Nanobody mutations against a flavin reductase family protein

The target was a flavin reductase family protein with this sequence: MTDMATAPHRDRTGVWRSVAGVSVLTCGAAGQAHGVTVSTLAVASLRPLMVSVALRRGSRGLSALLRCGLFAANGLSDRQAGLARHFARSDRADGWDRPGSAGLCDGRTSCGAPLLRDTVGWLECRVERTIAVGDHELVLARVLAARAGAGPPLLTTADLAPTGVHDADA

The starting nanobody, numbered sequentially along its chain, was: QVQLVESGGGLVQPGGSLRLSCAASGFTFSEYIMTWVRQAPGKGPEWIAVITSGGSTYRTDSTKGRFTISRDNAKNTLYLQMTSLKPEDTALYYCAKGPPYGGKFDYRGPGTQVTVSS

Predicted structure:
Amino acid sequence: MTDMATAPHRDRTGVWRSVAGVSVLTCGAAGQAHGVTVSTLAVASLRPLMVSVALRRGSRGLSALLRCGLFAANGLSDRQAGLARHFARSDRADGWDRPGSAGLCDGRTSCGAPLLRDTVGWLECRVERTIAVGDHELVLARVLAARAGAGPPLLTTADLAPTGVHDADA
Amino acid sequence: QVQLVESGGGLVQPGGSLRLSCAASGFTFSEYIMTWVRQAPGKGPEWIAVITSGGSTYRTDSTKGRFTISRDNAKNTLYLQMTSLKPEDTALYYCAKGPPYGGKFDYRGPGTQVTVSS
């Protein structure tokens, strides 16, 4: 296995678009894709290129990231507030990548993370470690690849973070 | 250089218990996610449980809560407490540094055999 600490990426615009606002983290084997809405994704390092995201201990999203190790971060467009709400729900269903299901999947990254279609950009990320922070884990992940999409990003909605608490923990 | 060495396997009767250990060296153990995996004869690897640096744990439903992962960061040691063992738990058990990547692990130990038989 090659050293993943310094993976190349070709699209710095894709990085900044993907962390600009609301994102959905996606991971999972074929037919088992999980998604979770986050608003705390941020660039954590430039050399190597890394992102951070806080997820509540015990949450389905954290469990999925730790089991999968590989995820995509999909920057949502301002037309995708419905997806943001869907993937913020505690009862959100897995398996949205199945053929004929919801039609949300736009294939997978080179290393196999499932992608949502029509986003403003995405990152392919590998989980490296976590830092315990109160009732959350701060996940630190290396960016393996990035792509820019089109359109204006979804920056936030009152429904997602009206008190500063984000629904990503659901 | 990363080294992971498992111990504590052996032959045990159904209903028995074992505690597996994984001694880690060559990296700052306390900072990493650690994983237990098993591989039964003729089958692919099966992820069992993971523990974060902060002690949060997640485990596979297939063992029905009978296995508990833990760590002792002062001793650089990862544990798997197994109870109510069944013949289907017979497998090579190994620890790994980090979560999987592409279904594989960059660093894993050679494993310790657990055999559950009358």

All structures and binding outcomes here were computed, and none was measured in an experiment.

The first trial made Y101M in the binder's CDR3 loop, and predicted affinity fell far below that of the starting design, which served as the reference. The tyrosine had rested against target residues L70, C111, R126 and L144. With methionine the binder could not be placed reliably, suggesting that this largely hydrophobic patch suited a flat ring better than a flexible chain.

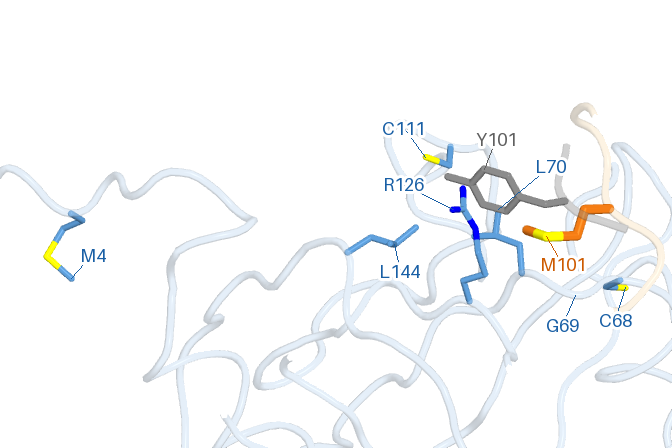
Y101M beside target L70, C111, R126 and L144, with the old side chain gray, the new one orange and target residues blue. Each close-up shows one of several predicted models, with close polar atoms joined by dashes; only those that persist from model to model count as bonds in the text.

Pairing S53G in CDR2 with D106S in CDR3 made predicted binding much weaker. S53 had hydrogen-bonded to target T130, and D106 had formed a salt bridge with target R126. The mutations removed both a hydroxyl and a charge, but no dependable complex emerged to show which mattered.

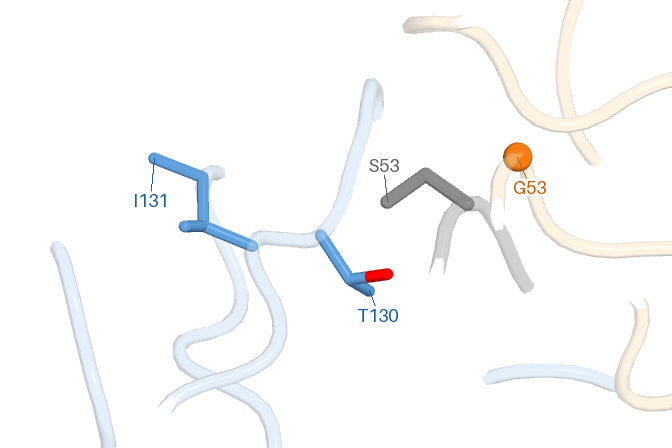
S53G beside target T130 and I131.

The CDR2 mutations T52N and S56R came out far behind in the prediction. Both original residues had hydrogen-bonded to target E137, and S56 also to target R57. An arginine beside R57 might have been repelled, though the binding geometry was uncertain and neither mutation was tested alone.

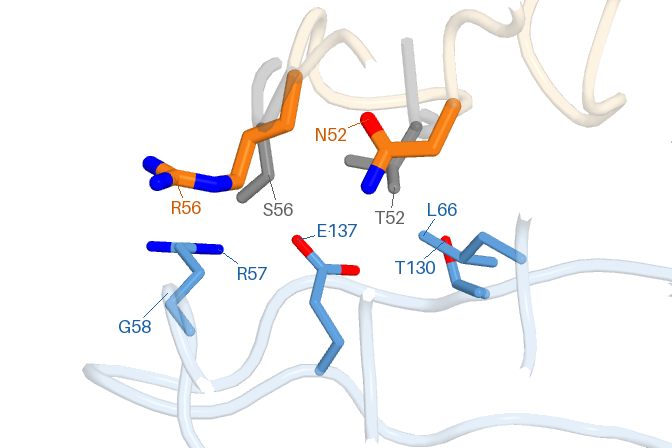
T52N and S56R near target R57, L66 and E137.

Y101F left predicted affinity about the same, so the starting design remained the reference. Phenylalanine touched the same target residues as tyrosine: L70, C111, R126 and L144. The ring apparently did the work, with little need for the hydroxyl.

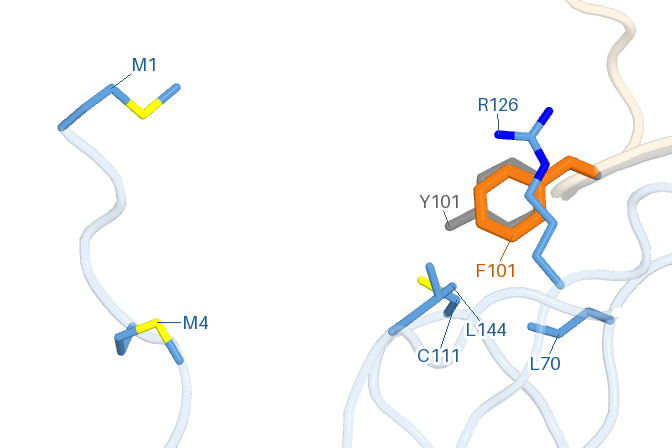
Y101F among target L70, C111, R126 and L144.

With S56Y in CDR2, predicted affinity rose. Serine's hydrogen bonds to target R57 and E137 gave way to a tyrosine that lay against R57, L62, L66 and E137 and hydrogen-bonded to the G58 backbone. Binder V50 gained contact with target L66, while binder I33 and T52 lost some packing. Reaching the leucines of the target's helix while retaining a polar tip probably explained the gain. This design became the reference.

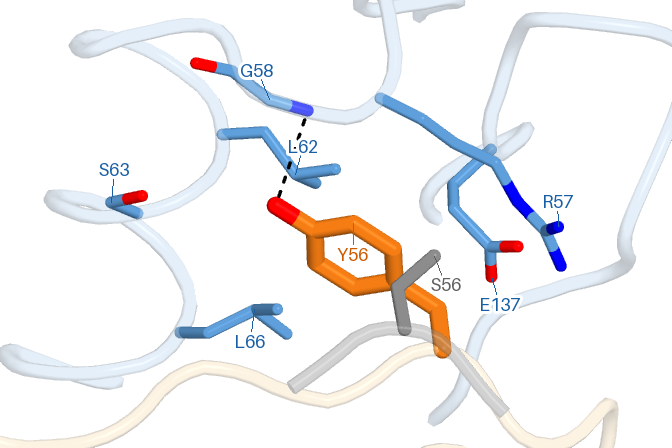
S56Y with target R57, G58, L62, L66 and E137.

P99N in CDR3 made the design far less likely to bind, by the model. Proline had sat against target G69 and V127. Asparagine kept G69 and hydrogen-bonded to the target's L66 backbone, but lost V127, and binder P100 parted from target R67. New contacts from CDR2 did not compensate, perhaps because proline's rigidity had helped shape CDR3.

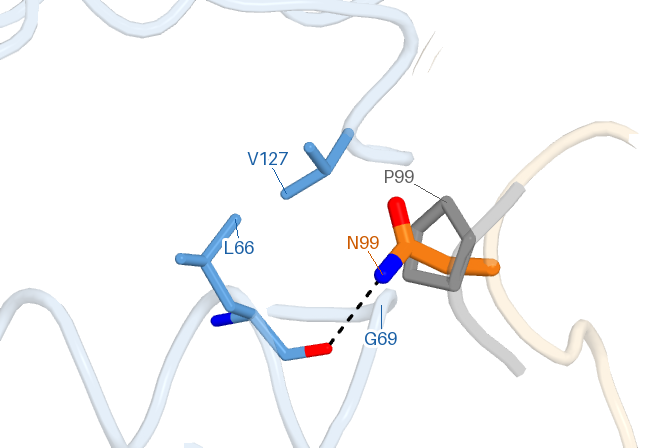
P99N near target L66, G69 and V127.

Predicted affinity was lower with Y56T and Y58D together in CDR2. Threonine hydrogen-bonded to target R57 and E137, while aspartate replaced packing against target S63 with a hydrogen bond to it and a salt bridge to R67. These polar gains seemingly failed to repay the loss of the Y56 ring over target L62 and L66.

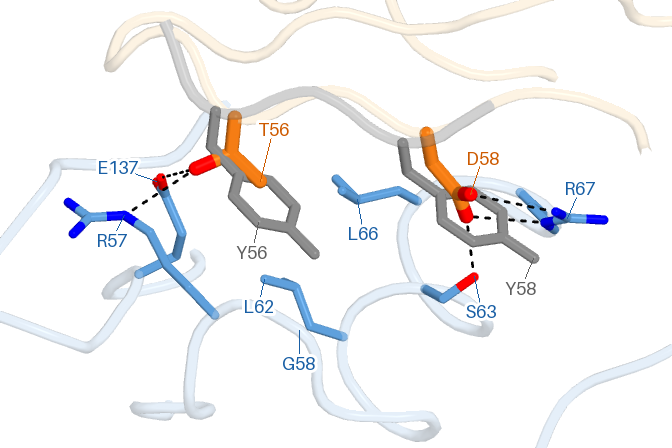
Y56T and Y58D with target R57, L62, S63, L66, R67 and E137.

Combining Y101F with G102R in CDR3 gave stronger predicted binding. F101 held the ring's contacts with target L70, R126 and L144 and regained C111. Arginine also leaned on C111, where glycine had made no lasting contact. The earlier neutral result for Y101F pointed toward arginine as the helpful change, although that test had used a different reference. Both mutations were carried forward.

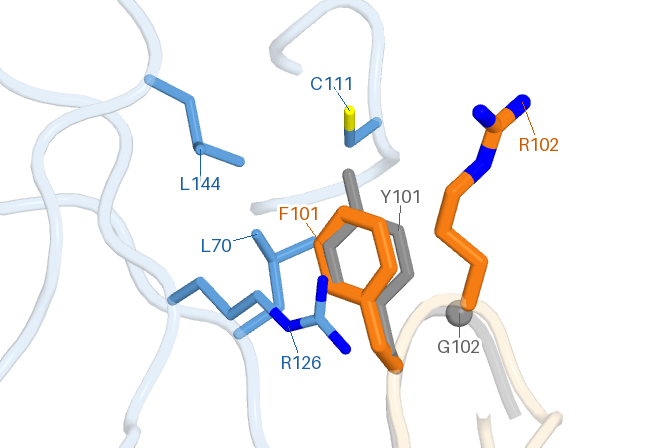
Y101F and G102R beside target L70, C111, R126 and L144.

Y58S in CDR2 came out ahead in the prediction and joined the reference. Tyrosine had touched target S63 and R67, hydrogen-bonding to the latter. Serine gave up R67 but stayed against S63 and hydrogen-bonded to it. A small side chain may have fitted more easily beside the binder's bulky Y56.

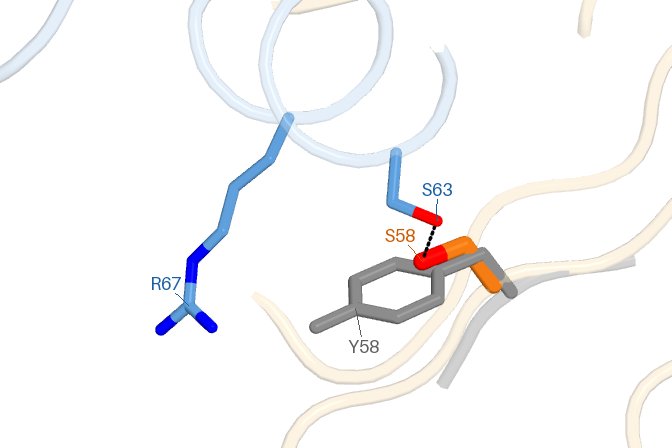
Y58S beside target S63 and R67.

When V50D and T52Y were made in CDR2, predicted affinity fell sharply. Both original residues had rested on target L66. The binder now sat differently, with Y52 against target G69 and L70 and D50 only grazing R126. A charge beside leucine, an oversized ring or both could have disrupted the old arrangement.

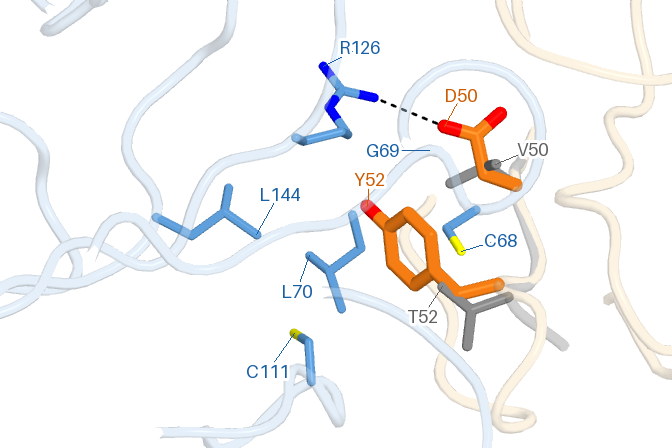
V50D and T52Y near target G69, L70 and R126, with the old binder overlaid on the new pose.

Y56L led to much lower predicted affinity. Leucine still reached target R57 and L62, but lost tyrosine's packing with G58, L66 and E137 and its hydrogen bonds to the G58 backbone and S63. Hydrophobic character alone seemed insufficient for this partly polar site.

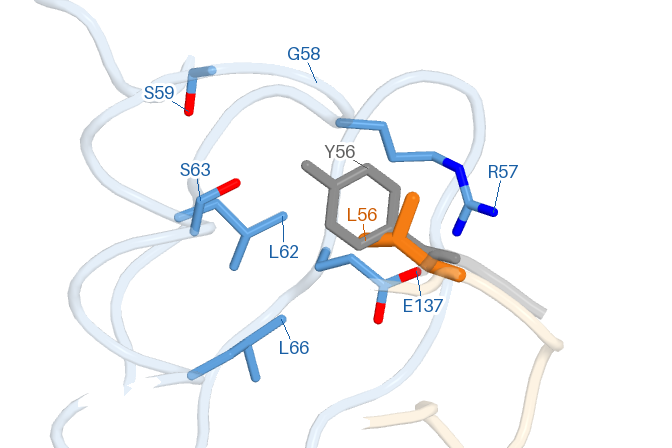
Y56L with target R57, G58, L62, S63, L66 and E137.

In CDR1, Y32R made little difference to predicted binding and was not kept. Neither side chain held a consistent contact with the target. The hydrogen bond from binder S58 to target S63 and the salt bridge from binder D106 to target R126 both disappeared, hinting that neither was essential.

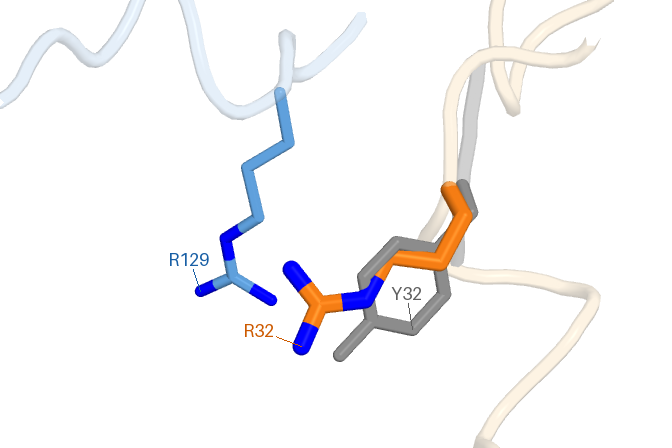
Y32R and target R129.

The G54W trial in CDR2 weakened predicted binding. Glycine had only brushed target R57, whereas tryptophan settled against I131 and A132. Binder T52 gained contact with target T130, but binder S53 lost its hydrogen bond to that residue's backbone. The bulky replacement may have strained a turn that suited glycine.

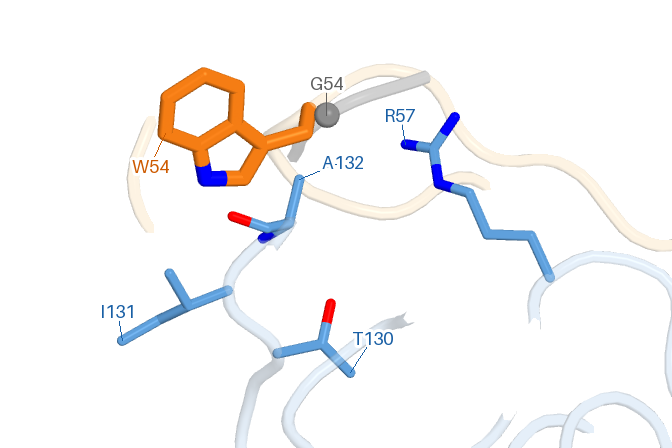
G54W near target R57, T130, I131 and A132.

F101Y with R102D put the design far behind the reference in the prediction. The ring lost target C111, and aspartate merely skimmed the area around C111 where arginine had packed. Binder Y56, S58 and D106 also lost interactions. Since tyrosine and phenylalanine had been interchangeable earlier, the short, negative aspartate was the likelier cause.

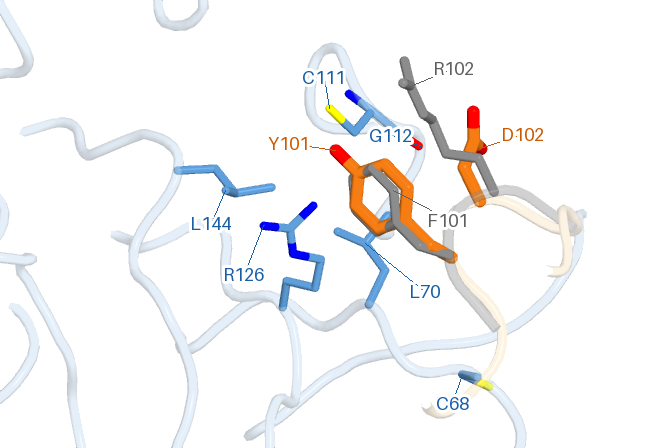
F101Y and R102D with target L70, C111, R126 and L144.

Predicted affinity held roughly level with I33L in CDR1, and the reference stayed unchanged. Leucine lay against target R129 as isoleucine had, although binder T52 slipped off target L66. Either branched hydrophobic side chain appeared adequate.

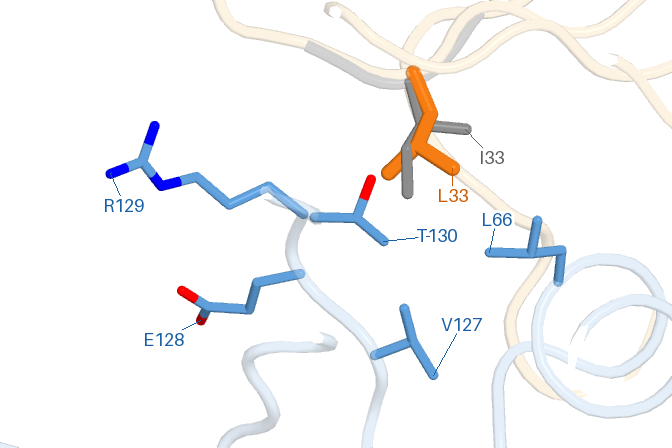
I33L near target L66, R129 and T130.

Together, S58Q and F101M made binding much less likely, by the model. Glutamine touched target S63 without serine's hydrogen bond. Methionine kept target L70 and R126 and added G69, but lost C111 and L144. This echoed the earlier methionine result, though glutamine could have shared the blame.

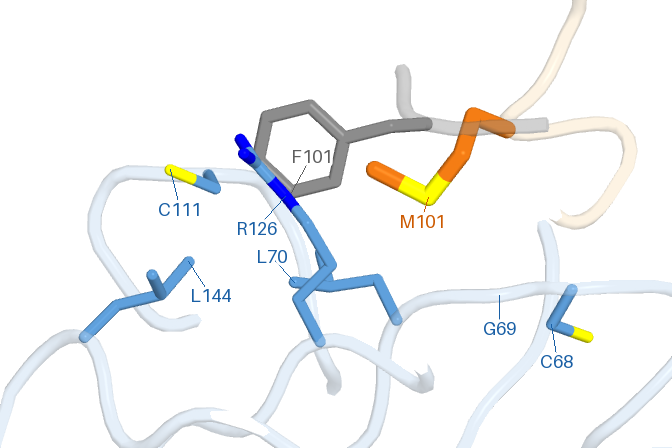
F101M among target G69, L70, C111, R126 and L144.

Y56S restored the original serine, and predicted affinity dropped steeply. Of tyrosine's target partners, serine retained only E137. Binder P100 also lost target R67, and binder D106 its salt bridge, so the tyrosine may have steadied the wider interface.

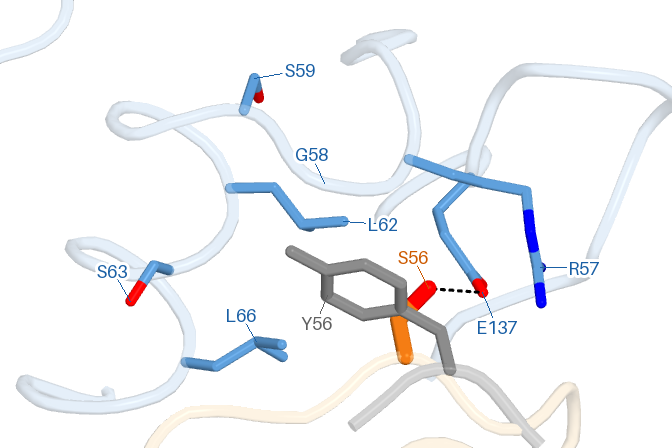
Y56S with target R57, G58, L62, S63, L66 and E137.

The best design carried S56Y, Y58S, Y101F and G102R. It came out far ahead of the start in the prediction, with a confidently modelled interface and this sequence: QVQLVESGGGLVQPGGSLRLSCAASGFTFSEYIMTWVRQAPGKGPEWIAVITSGGYTSRTDSTKGRFTISRDNAKNTLYLQMTSLKPEDTALYYCAKGPPFRGKFDYRGPGTQVTVSS

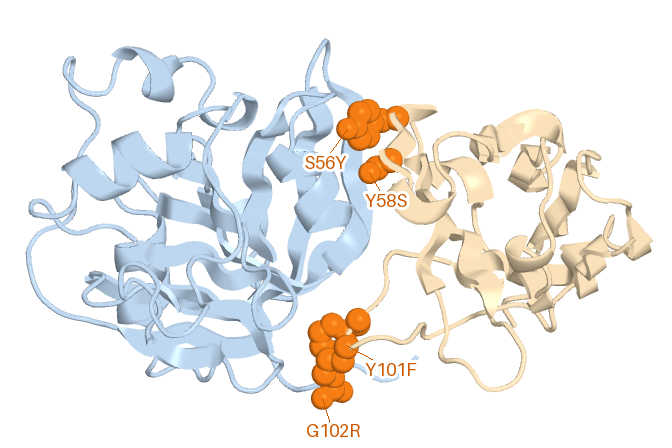
The final complex, with the target pale blue, the binder pale orange and side chains that differ from the start as orange spheres.

Against this target, the predictions favored two aromatic anchors on the binder. Position 56 did best with tyrosine, whose ring covered target L62 and L66 amid polar groups it could hydrogen-bond to. Position 101 suited phenylalanine or tyrosine against target L70, C111, R126 and L144. Beside these anchors, the preferred binder residues were a small serine at 58 and, less certainly, a long arginine at 102. The predictions also favored keeping P99 and G54, along with compact, uncharged residues at 50 and 52 next to target L66.

They disfavored replacing either anchor with a nonaromatic side chain or adding tryptophan at 54. Aspartate at 50, 58 or 102 also fared poorly, though each was tried only alongside another mutation. Overall, predicted binding was best served by preserving close packing and loop shape, even where an alternative offered a new hydrogen bond or salt bridge.